# Varying a minibinder against a folate pathway pyrophosphokinase

The target was 2-amino-4-hydroxy-6-hydroxymethyldihydropteridine pyrophosphokinase from Nitrospirota, an enzyme of folate biosynthesis.

Target sequence: MTLIALSIGSNLGKREENINKAIKMLSERGVIVQEVSSFYETEPWGYKDQPAFINIAVKAKTSLSPQKLLDVVKSIELKLGREKNFKWGPRLIDIDIIFYNDLIIDNDEIKIPHPLMQEREFVLKPLVEIMPHMVHPLFQRNIETLLNEFKGGIEIGKNNKHQD

The binder was a helical miniprotein of 67 residues.

Starting sequence: DMMRQFLRFLAASGLSDEDHNEAFIIFLIAMQVGGDSTPEEEAAARQRMREEHGDVFEKFERLVAAQ

The two are predicted to dock like this:
Amino acid sequence: MTLIALSIGSNLGKREENINKAIKMLSERGVIVQEVSSFYETEPWGYKDQPAFINIAVKAKTSLSPQKLLDVVKSIELKLGREKNFKWGPRLIDIDIIFYNDLIIDNDEIKIPHPLMQEREFVLKPLVEIMPHMVHPLFQRNIETLLNEFKGGIEIGKNNKHQD
Amino acid sequence: DMMRQFLRFLAASGLSDEDHNEAFIIFLIAMQVGGDSTPEEEAAARQRMREEHGDVFEKFERLVAAQ
Repeated sequence: MTLIALSIGSNLGKREENINKAIKMLSERGVIVQEVSSFYETEPWGYKDQPAFINIAVKAKTSLSPQKLLDVVKSIELKLGREKNFKWGPRLIDIDIIFYNDLIIDNDEIKIPHPLMQEREFVLKPLVEIMPHMVHPLFQRNIETLLNEFKGGIEIGKNNKHQD
Repeated sequence: DMMRQFLRFLAASGLSDEDHNEAFIIFLIAMQVGGDSTPEEEAAARQRMREEHGDVFEKFERLVAAQ
């Protein structure tokens, strides 16, 4: 079994219910959930047409390969987002693979650890609650340190991409 | 926060990965019924879970009862 970390977010409909459904579907598909964070709400700053996001971090273990885990994640996002509400609209759920143990994977299909996670408080803050001492395999700092540096305005990493 | 408390309970229970995961899935299904159900609605939901999940539901109830 391999230790993994996921970030799950929702900003549409019954946000907590959507996240709980995603966690159940993960559990049914080879992801054994060990811990979850509290729900964290992010204000929709500057975007009056978008509801606030709720985000949660998930600590789990799996026997799935990184590619199979990605396939499971994408299937769940599709089933929850497209089948229920909007074929071409905003998604009900976003599931990101943050860590796959200490692996660094950077190819056309998979980027682990999730790129720019060190610049995203909505990823870092829930992760600190359940994995504060987890060491980022690229930056060699734990999650608590990354959050503190984010809040201090310290630039983390060299490849600073603007947010999605 | 019921999900976090239940996961801590499962961790302390010394279960296999399989039993841990099965109990957690049943817990998540039970949460979908909601906390404001009448006794009649709750009984119906429990019967539906027993019919749909059988042995897994019975394992879940034994785990909860052992508390």

The site combined a target helix bearing I23, K24 and S27 with a strand running from I32 to V36, flanked by the charged K61 and E129. The binder's first helix presented M3, R4 and L7, and its second presented D17, H20, N21, F24, I25, L28 and I29.

All structures and binding effects described here, however plausible, were computed rather than measured. Each variant was built from, and compared with, the best design so far, called the template.

## L7V/I29F

Under L7V/I29F, predicted affinity for the target went down. In the binder's first helix, L7 had lain against target V33, Q34, E35 and V36, and the shorter valine no longer reached V36. On the second helix, F29 rested on target K24 much as isoleucine had. Binder R4 also lost its hydrogen bond to target S38, although binder R8 gained a salt bridge to target E35. Poorer strand packing may have contributed, but the two changes could not be separated.

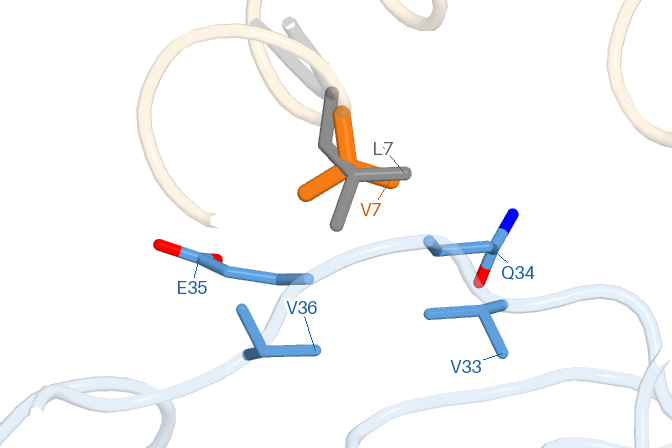
L7V beside target V33, Q34, E35 and V36, with the old side chain gray, the new one orange and target residues blue. In every panel, a dashed line is a polar contact in that particular model; the text counts only contacts that most of the models share.

## L7F

Introduced into this binder, L7F was a large setback for predicted binding. No reliable bound arrangement emerged, so the new contacts were unknown. Phenylalanine is hydrophobic like leucine, but its rigid ring may have been too bulky for the space against the target strand.

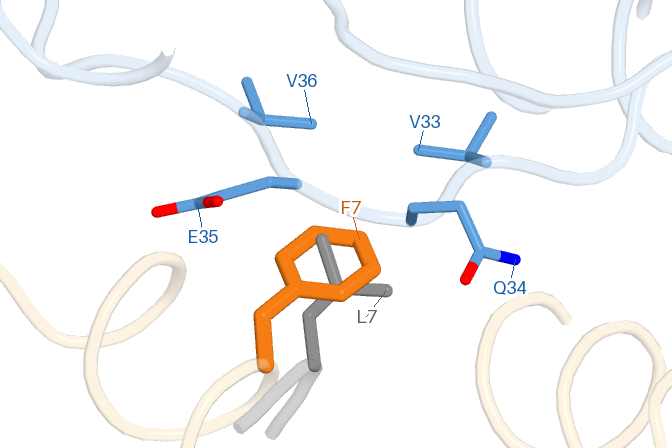
L7F with target V33, Q34, E35 and V36.

## D1H/L7T

The D1H/L7T variant's computed affinity decreased sharply, and the complex could not be modelled with confidence. Binder D1, at the start of the chain, had made no lasting target contact. Suspicion therefore fell on threonine, which is shorter than leucine and would bring a hydroxyl group toward the target's nonpolar V33 and V36.

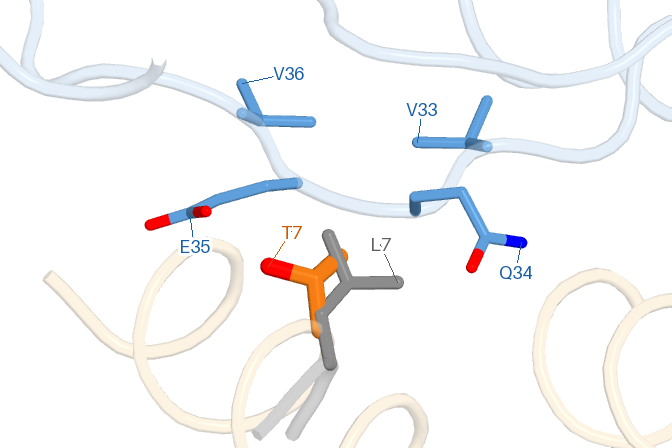
L7T with target V33, Q34, E35 and V36.

## N21L/I25E

Two changes were made to the binder's second helix, N21L/I25E, and the predicted outcome was a steep decline. The variant had no dependable placement on the target. Binder N21 had hydrogen-bonded to the backbone of target S27, which a leucine side chain cannot do. Binder I25 had rested on target S27 and E28, where a glutamate risked repulsion from E28. Either change could have been responsible.

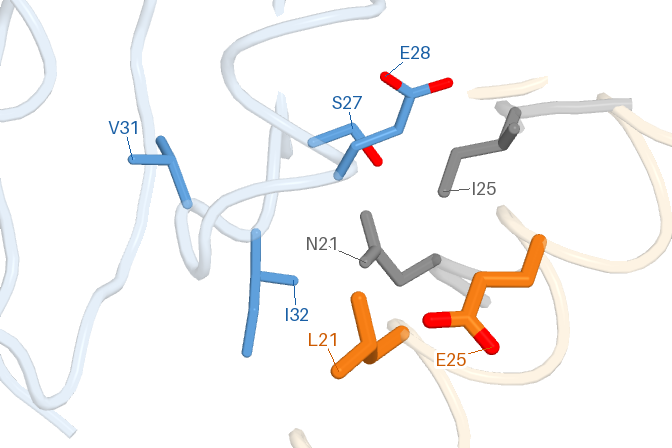
N21L/I25E with target S27, E28, V31 and I32.

## N21H

Under N21H, predicted affinity went up, and this variant became the template. Histidine preserved the hydrogen bond to the target S27 backbone and the contact with target I32, while giving up packing against S27. Its ring offers both a hydrogen bond donor and a flat surface, which plausibly suited this partly polar, partly nonpolar spot.

Other contacts shifted too. Binder V33, in a loop, gained a backbone hydrogen bond to target K24. Binder M3 lost its packing on target V36, R4 its hydrogen bond to that residue's backbone, and D17 its packing on target I32. The benefit may thus have involved a resettling of the whole interface.

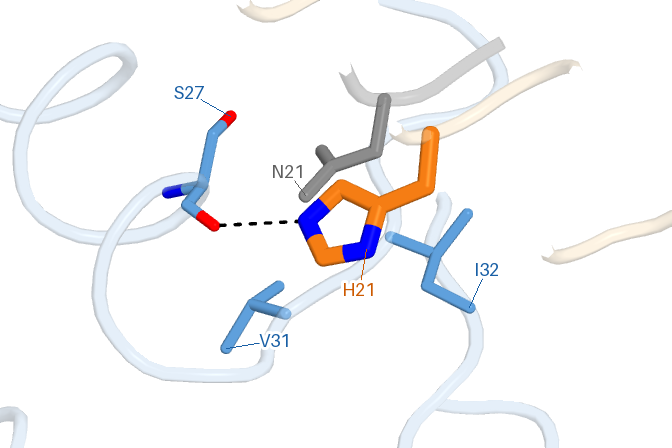
N21H with target S27, V31 and I32.

## A44R/F57A

Introduced together, A44R/F57A improved predicted binding, and both were carried forward in the template. These positions, in the binder's third and fourth helices, had no persistent contact with the target before or after. An effect on the binder's own fold was possible, but the contacts did not explain the gain or assign it to either change.

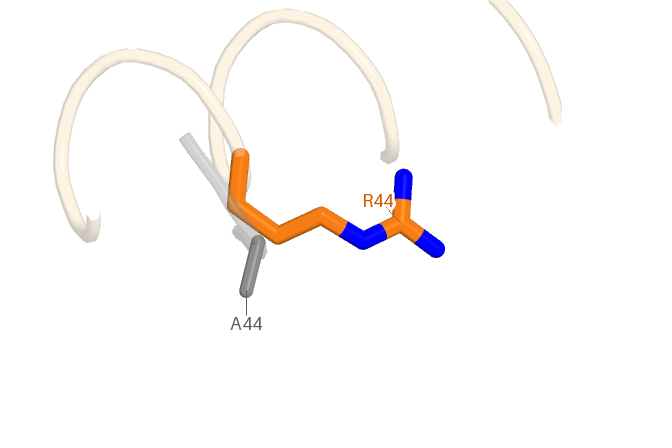
A44R, with no target residue near enough to be drawn.

## L7V

The L7V variant's predicted affinity decreased greatly, and its position on the target became uncertain. In this template, binder L7 lay against target V33, E35 and V36. Because valine now appeared alone, the loss could be assigned to it. A side chain one carbon shorter probably covered the strand less well, and valine is also less suited to a helix.

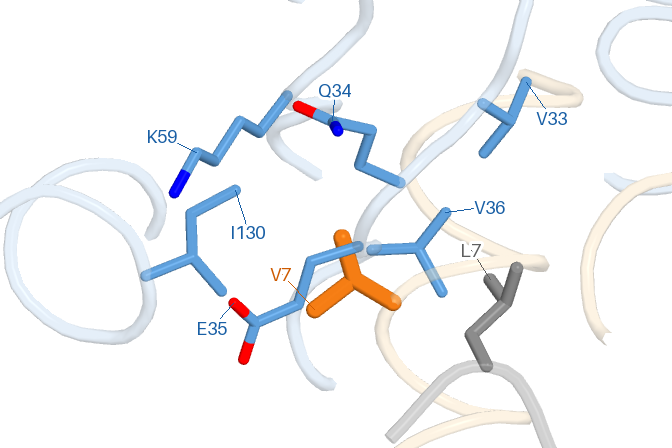
L7V laid onto the earlier design's pose, with target V33, Q34, E35, V36, K59 and I130.

## I29D/D36E

The binder received I29D/D36E, and the computed outcome for binding was a decline. Binder I29 had only grazed target K24, whereas D29 formed a salt bridge with it. In the binder's loop, however, D36 had already paired with that lysine, and the longer E36 made no stable target contact. One salt bridge had in effect been traded for a possibly less useful one. Regaining the bond from binder R4 to the target V36 backbone did not compensate.

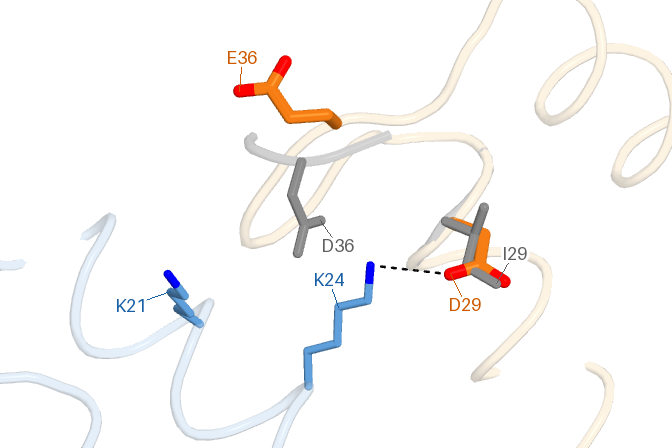
I29D/D36E with target K21 and K24.

## S37M/H53N

Under S37M/H53N, predicted affinity fell steeply. Both positions lay in binder loops. S37 had brushed target K24 and M37 did not, while position 53 had no sustained target contact in either form. The neighboring binder D36 lost its salt bridge to K24, suggesting a disturbed loop, although neither change was tested alone.

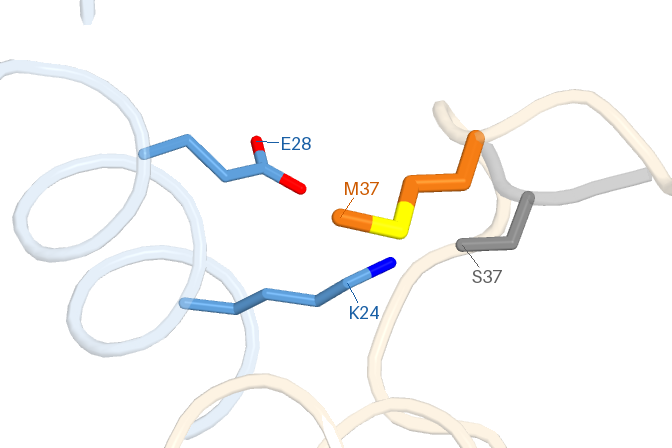
S37M with target K24 and E28, the old binder laid onto the new pose.

## V64A

Introduced into this binder, V64A was neutral for predicted binding and was not retained. Neither side chain at this fourth-helix position engaged the target. Binder R4 recovered its hydrogen bond to the target V36 backbone, showing that an added contact need not bring a modelled gain.

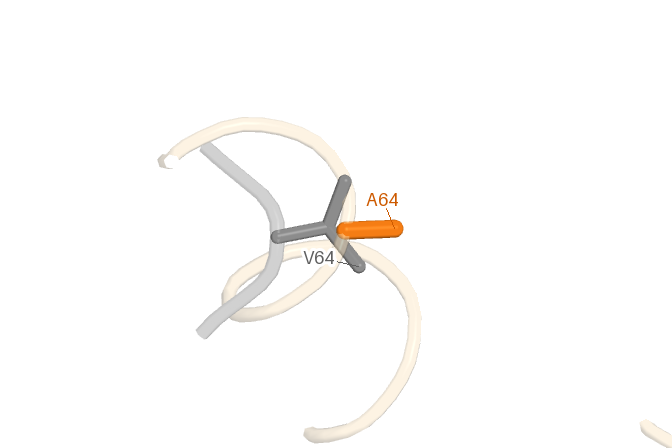
V64A, with no target residue within drawing range.

## G34A

The G34A variant's computed affinity decreased drastically, with no trustworthy model of the complex. Binder G34 had made only glancing contact with target K21, but it sat in the loop between binder V33 and D36, both of which engaged target K24. Glycine permits backbone angles and close approaches that alanine does not, so even a methyl group may have distorted the loop.

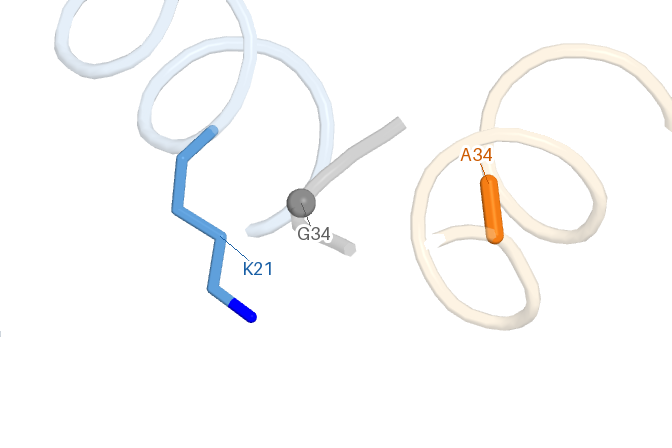
G34A laid onto the earlier design's pose, with target K21.

## L7I

A single change, L7I, was made to the binder, and predicted binding declined. Isoleucine lay against target V33, Q34 and E35 but lost leucine's contact with V36, even as binder R4 regained its bond to that residue's backbone. The two side chains are isomers, so shape evidently mattered as well as size. Leucine branches farther from the backbone, which may have let it span the strand from V33 to V36.

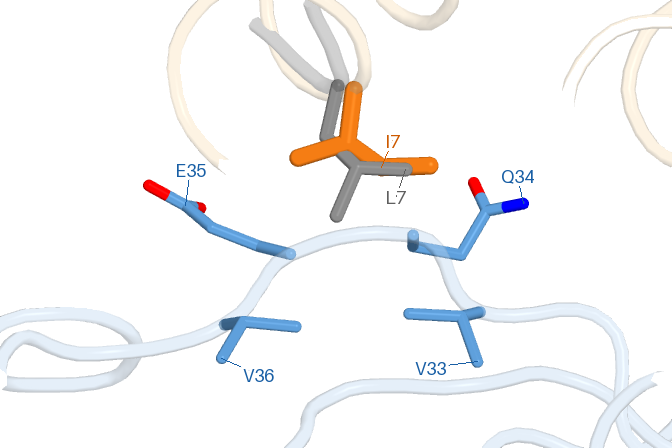
L7I with target V33, Q34, E35 and V36.

## R8K/K59F

Under R8K/K59F, predicted affinity held steady, and the template was unchanged. Binder R8, in the first helix, had lightly touched target E35 and E129; lysine kept the positive charge and a faint contact with E35. Binder position 59, in the fourth helix, engaged the target in neither form. Such marginal involvement was consistent with the neutral result.

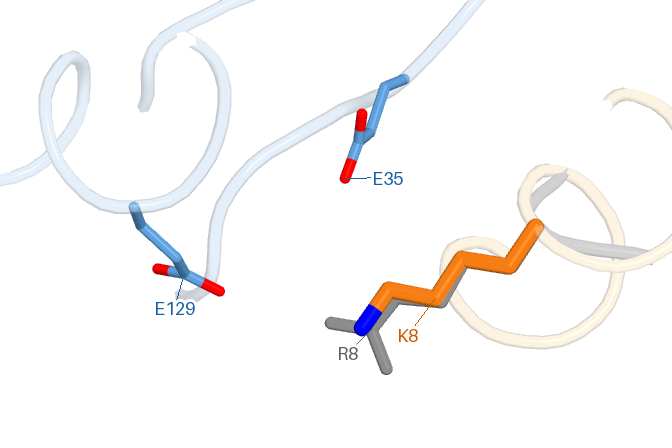
R8K with target E35 and E129.

## I29D/R62Q

Introduced as a pair, I29D/R62Q was a setback for predicted binding. Binder D29 again replaced a slight contact with target K24 by a salt bridge, but it also lay near the like charge of target E28. Binder position 62, in the fourth helix, made no steady contact before or after. Both variants containing D29 had now fared worse, suggesting that the salt bridge did not repay the cost of placing an acid here, though each carried a second change.

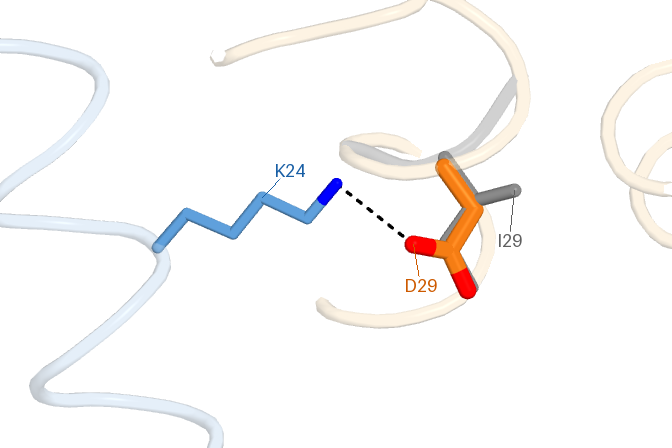
I29D with target K24.

## I26L/Q32N

The I26L/Q32N variant's predicted affinity increased, and it became the template. Neither binder position 26, in the second helix, nor position 32, in the following loop, held a target contact before or after. Binder H20 did gain packing against target Q34. That contact had also appeared in both D29 variants, however, so it was hardly a sufficient explanation. The pair may have subtly adjusted the helix and loop.

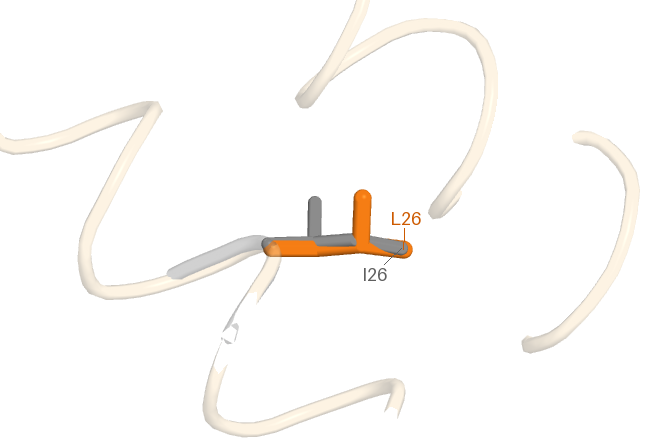
I26L, with no target residue close enough to be shown.

## L7A/R8M

The first helix was altered by L7A/R8M, and the predicted outcome was a large decline. Where binder L7 had packed against target V33, E35 and V36, alanine only skimmed Q34 and V36. Binder position 8 had no steady contact in either this template or the variant. Lost hydrophobic coverage was the likelier cause, in keeping with the other replacements of L7.

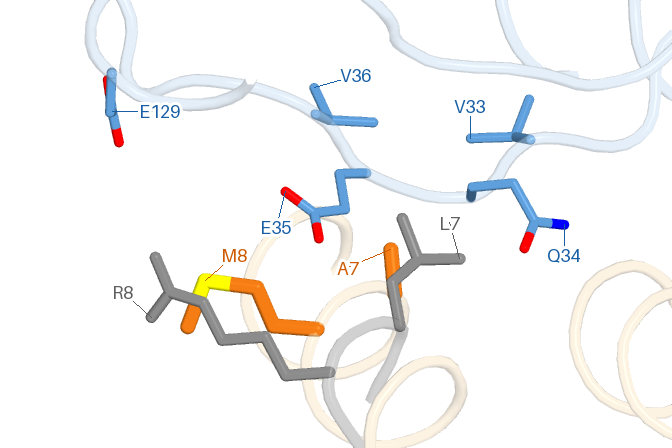
L7A/R8M with target V33, Q34, E35, V36 and E129.

## F24W/I25H

Under F24W/I25H, computed affinity went down. Binder F24 had bridged target I23 and V33, joining the helix and strand portions of the site. Tryptophan kept V33 and hydrogen-bonded to target S27, but lost I23. Next to it, H25 rested on target E28 instead of S27, and binder S37 gained a hydrogen bond to target K24. The new polar contacts apparently failed to replace the original nonpolar fit.

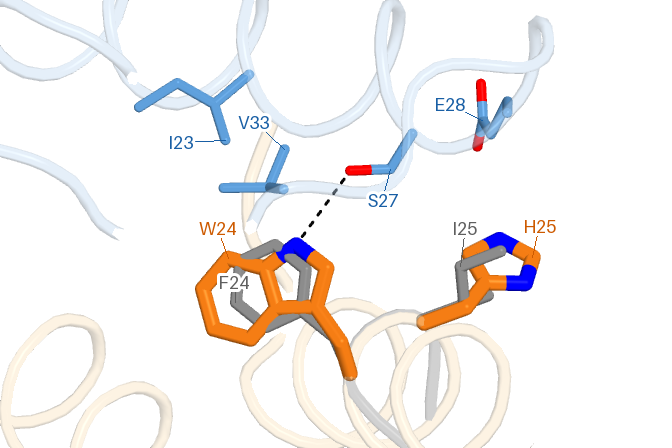
F24W/I25H with target I23, S27, E28 and V33.

## H21Q/F24P

Introduced into the second helix, H21Q/F24P was a severe setback for predicted binding and left no credible bound structure. Glutamine might still have donated a hydrogen bond to the target S27 backbone, but it lacked histidine's ring against I32. Proline removed the aromatic contact with target I23 and V33 and probably disrupted the helix, making it the stronger suspect.

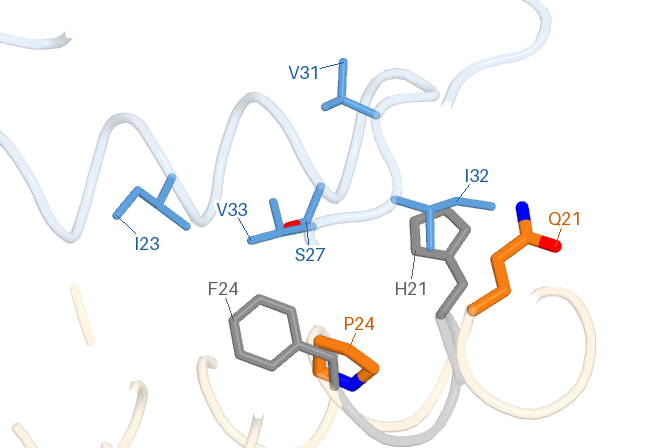
H21Q/F24P with target I23, S27, V31, I32 and V33.

## R8H/D17W

The R8H/D17W variant's predicted affinity decreased sharply, and no convincing complex was obtained. Binder R8 had lacked a stable target contact, whereas D17, in the second helix, had formed a salt bridge with target K61. Tryptophan removed that charge and added considerable bulk, a plausible cause of the loss, although R8H could have contributed.

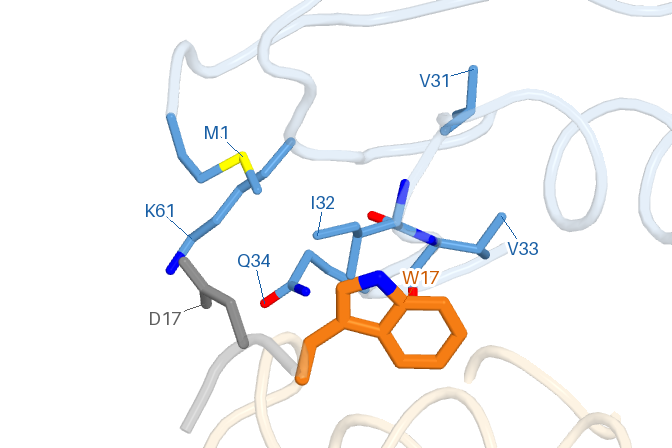
D17W laid onto the earlier design's pose, with target M1, V31, I32, V33, Q34 and K61.

## The final design

The best design carried N21H/I26L/Q32N/A44R/F57A. Its interface was modelled with confidence, and its predicted binding was far better than that of the start. Of the changed residues, only H21 made steady contact with the target.

Final sequence: DMMRQFLRFLAASGLSDEDHHEAFILFLIAMNVGGDSTPEEEARARQRMREEHGDVAEKFERLVAAQ

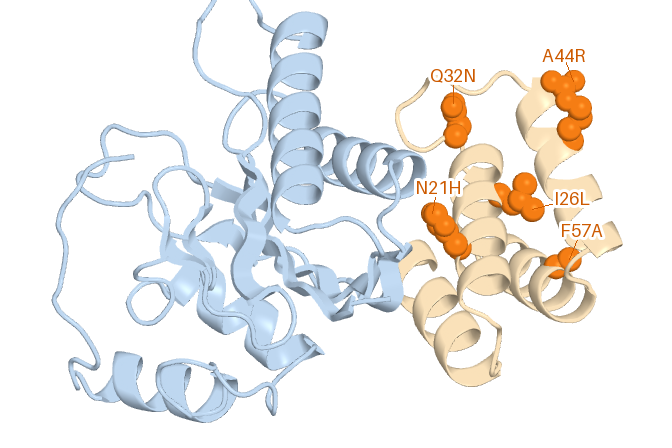
The final complex, with the target pale blue, the binder pale orange and side chains that differ from the start as orange spheres.

## What the target wants from a binder

The predictions favored a closely fitted hydrophobic center: leucine at binder position 7 against target V33, E35 and V36, and phenylalanine at position 24 between target I23 and V33. Binder M3, I25 and L28 extended the packing along the target helix. At position 21 they favored histidine, which could bond to the target S27 backbone while resting on I32.

Polar contacts surrounded this center. Binder R4 paired with target E129 and bonded to S38 and the V36 backbone, while binder H20 bonded to the target V33 backbone; neither position was varied. Aspartates at binder positions 17 and 36 met target K61 and K24, and the loop carrying D36 appeared to need glycine at 34.

The predictions argued against smaller, bulkier or differently branched residues at position 7 and against alanine at 34. Less directly, since these came as paired changes, they disfavored acids at 25 or 29 near target E28, tryptophan or proline at 24, and loss of either aspartate's salt bridge. Positions away from the target were worth exploring, but an extra hydrogen bond or salt bridge was no guarantee of better predicted binding.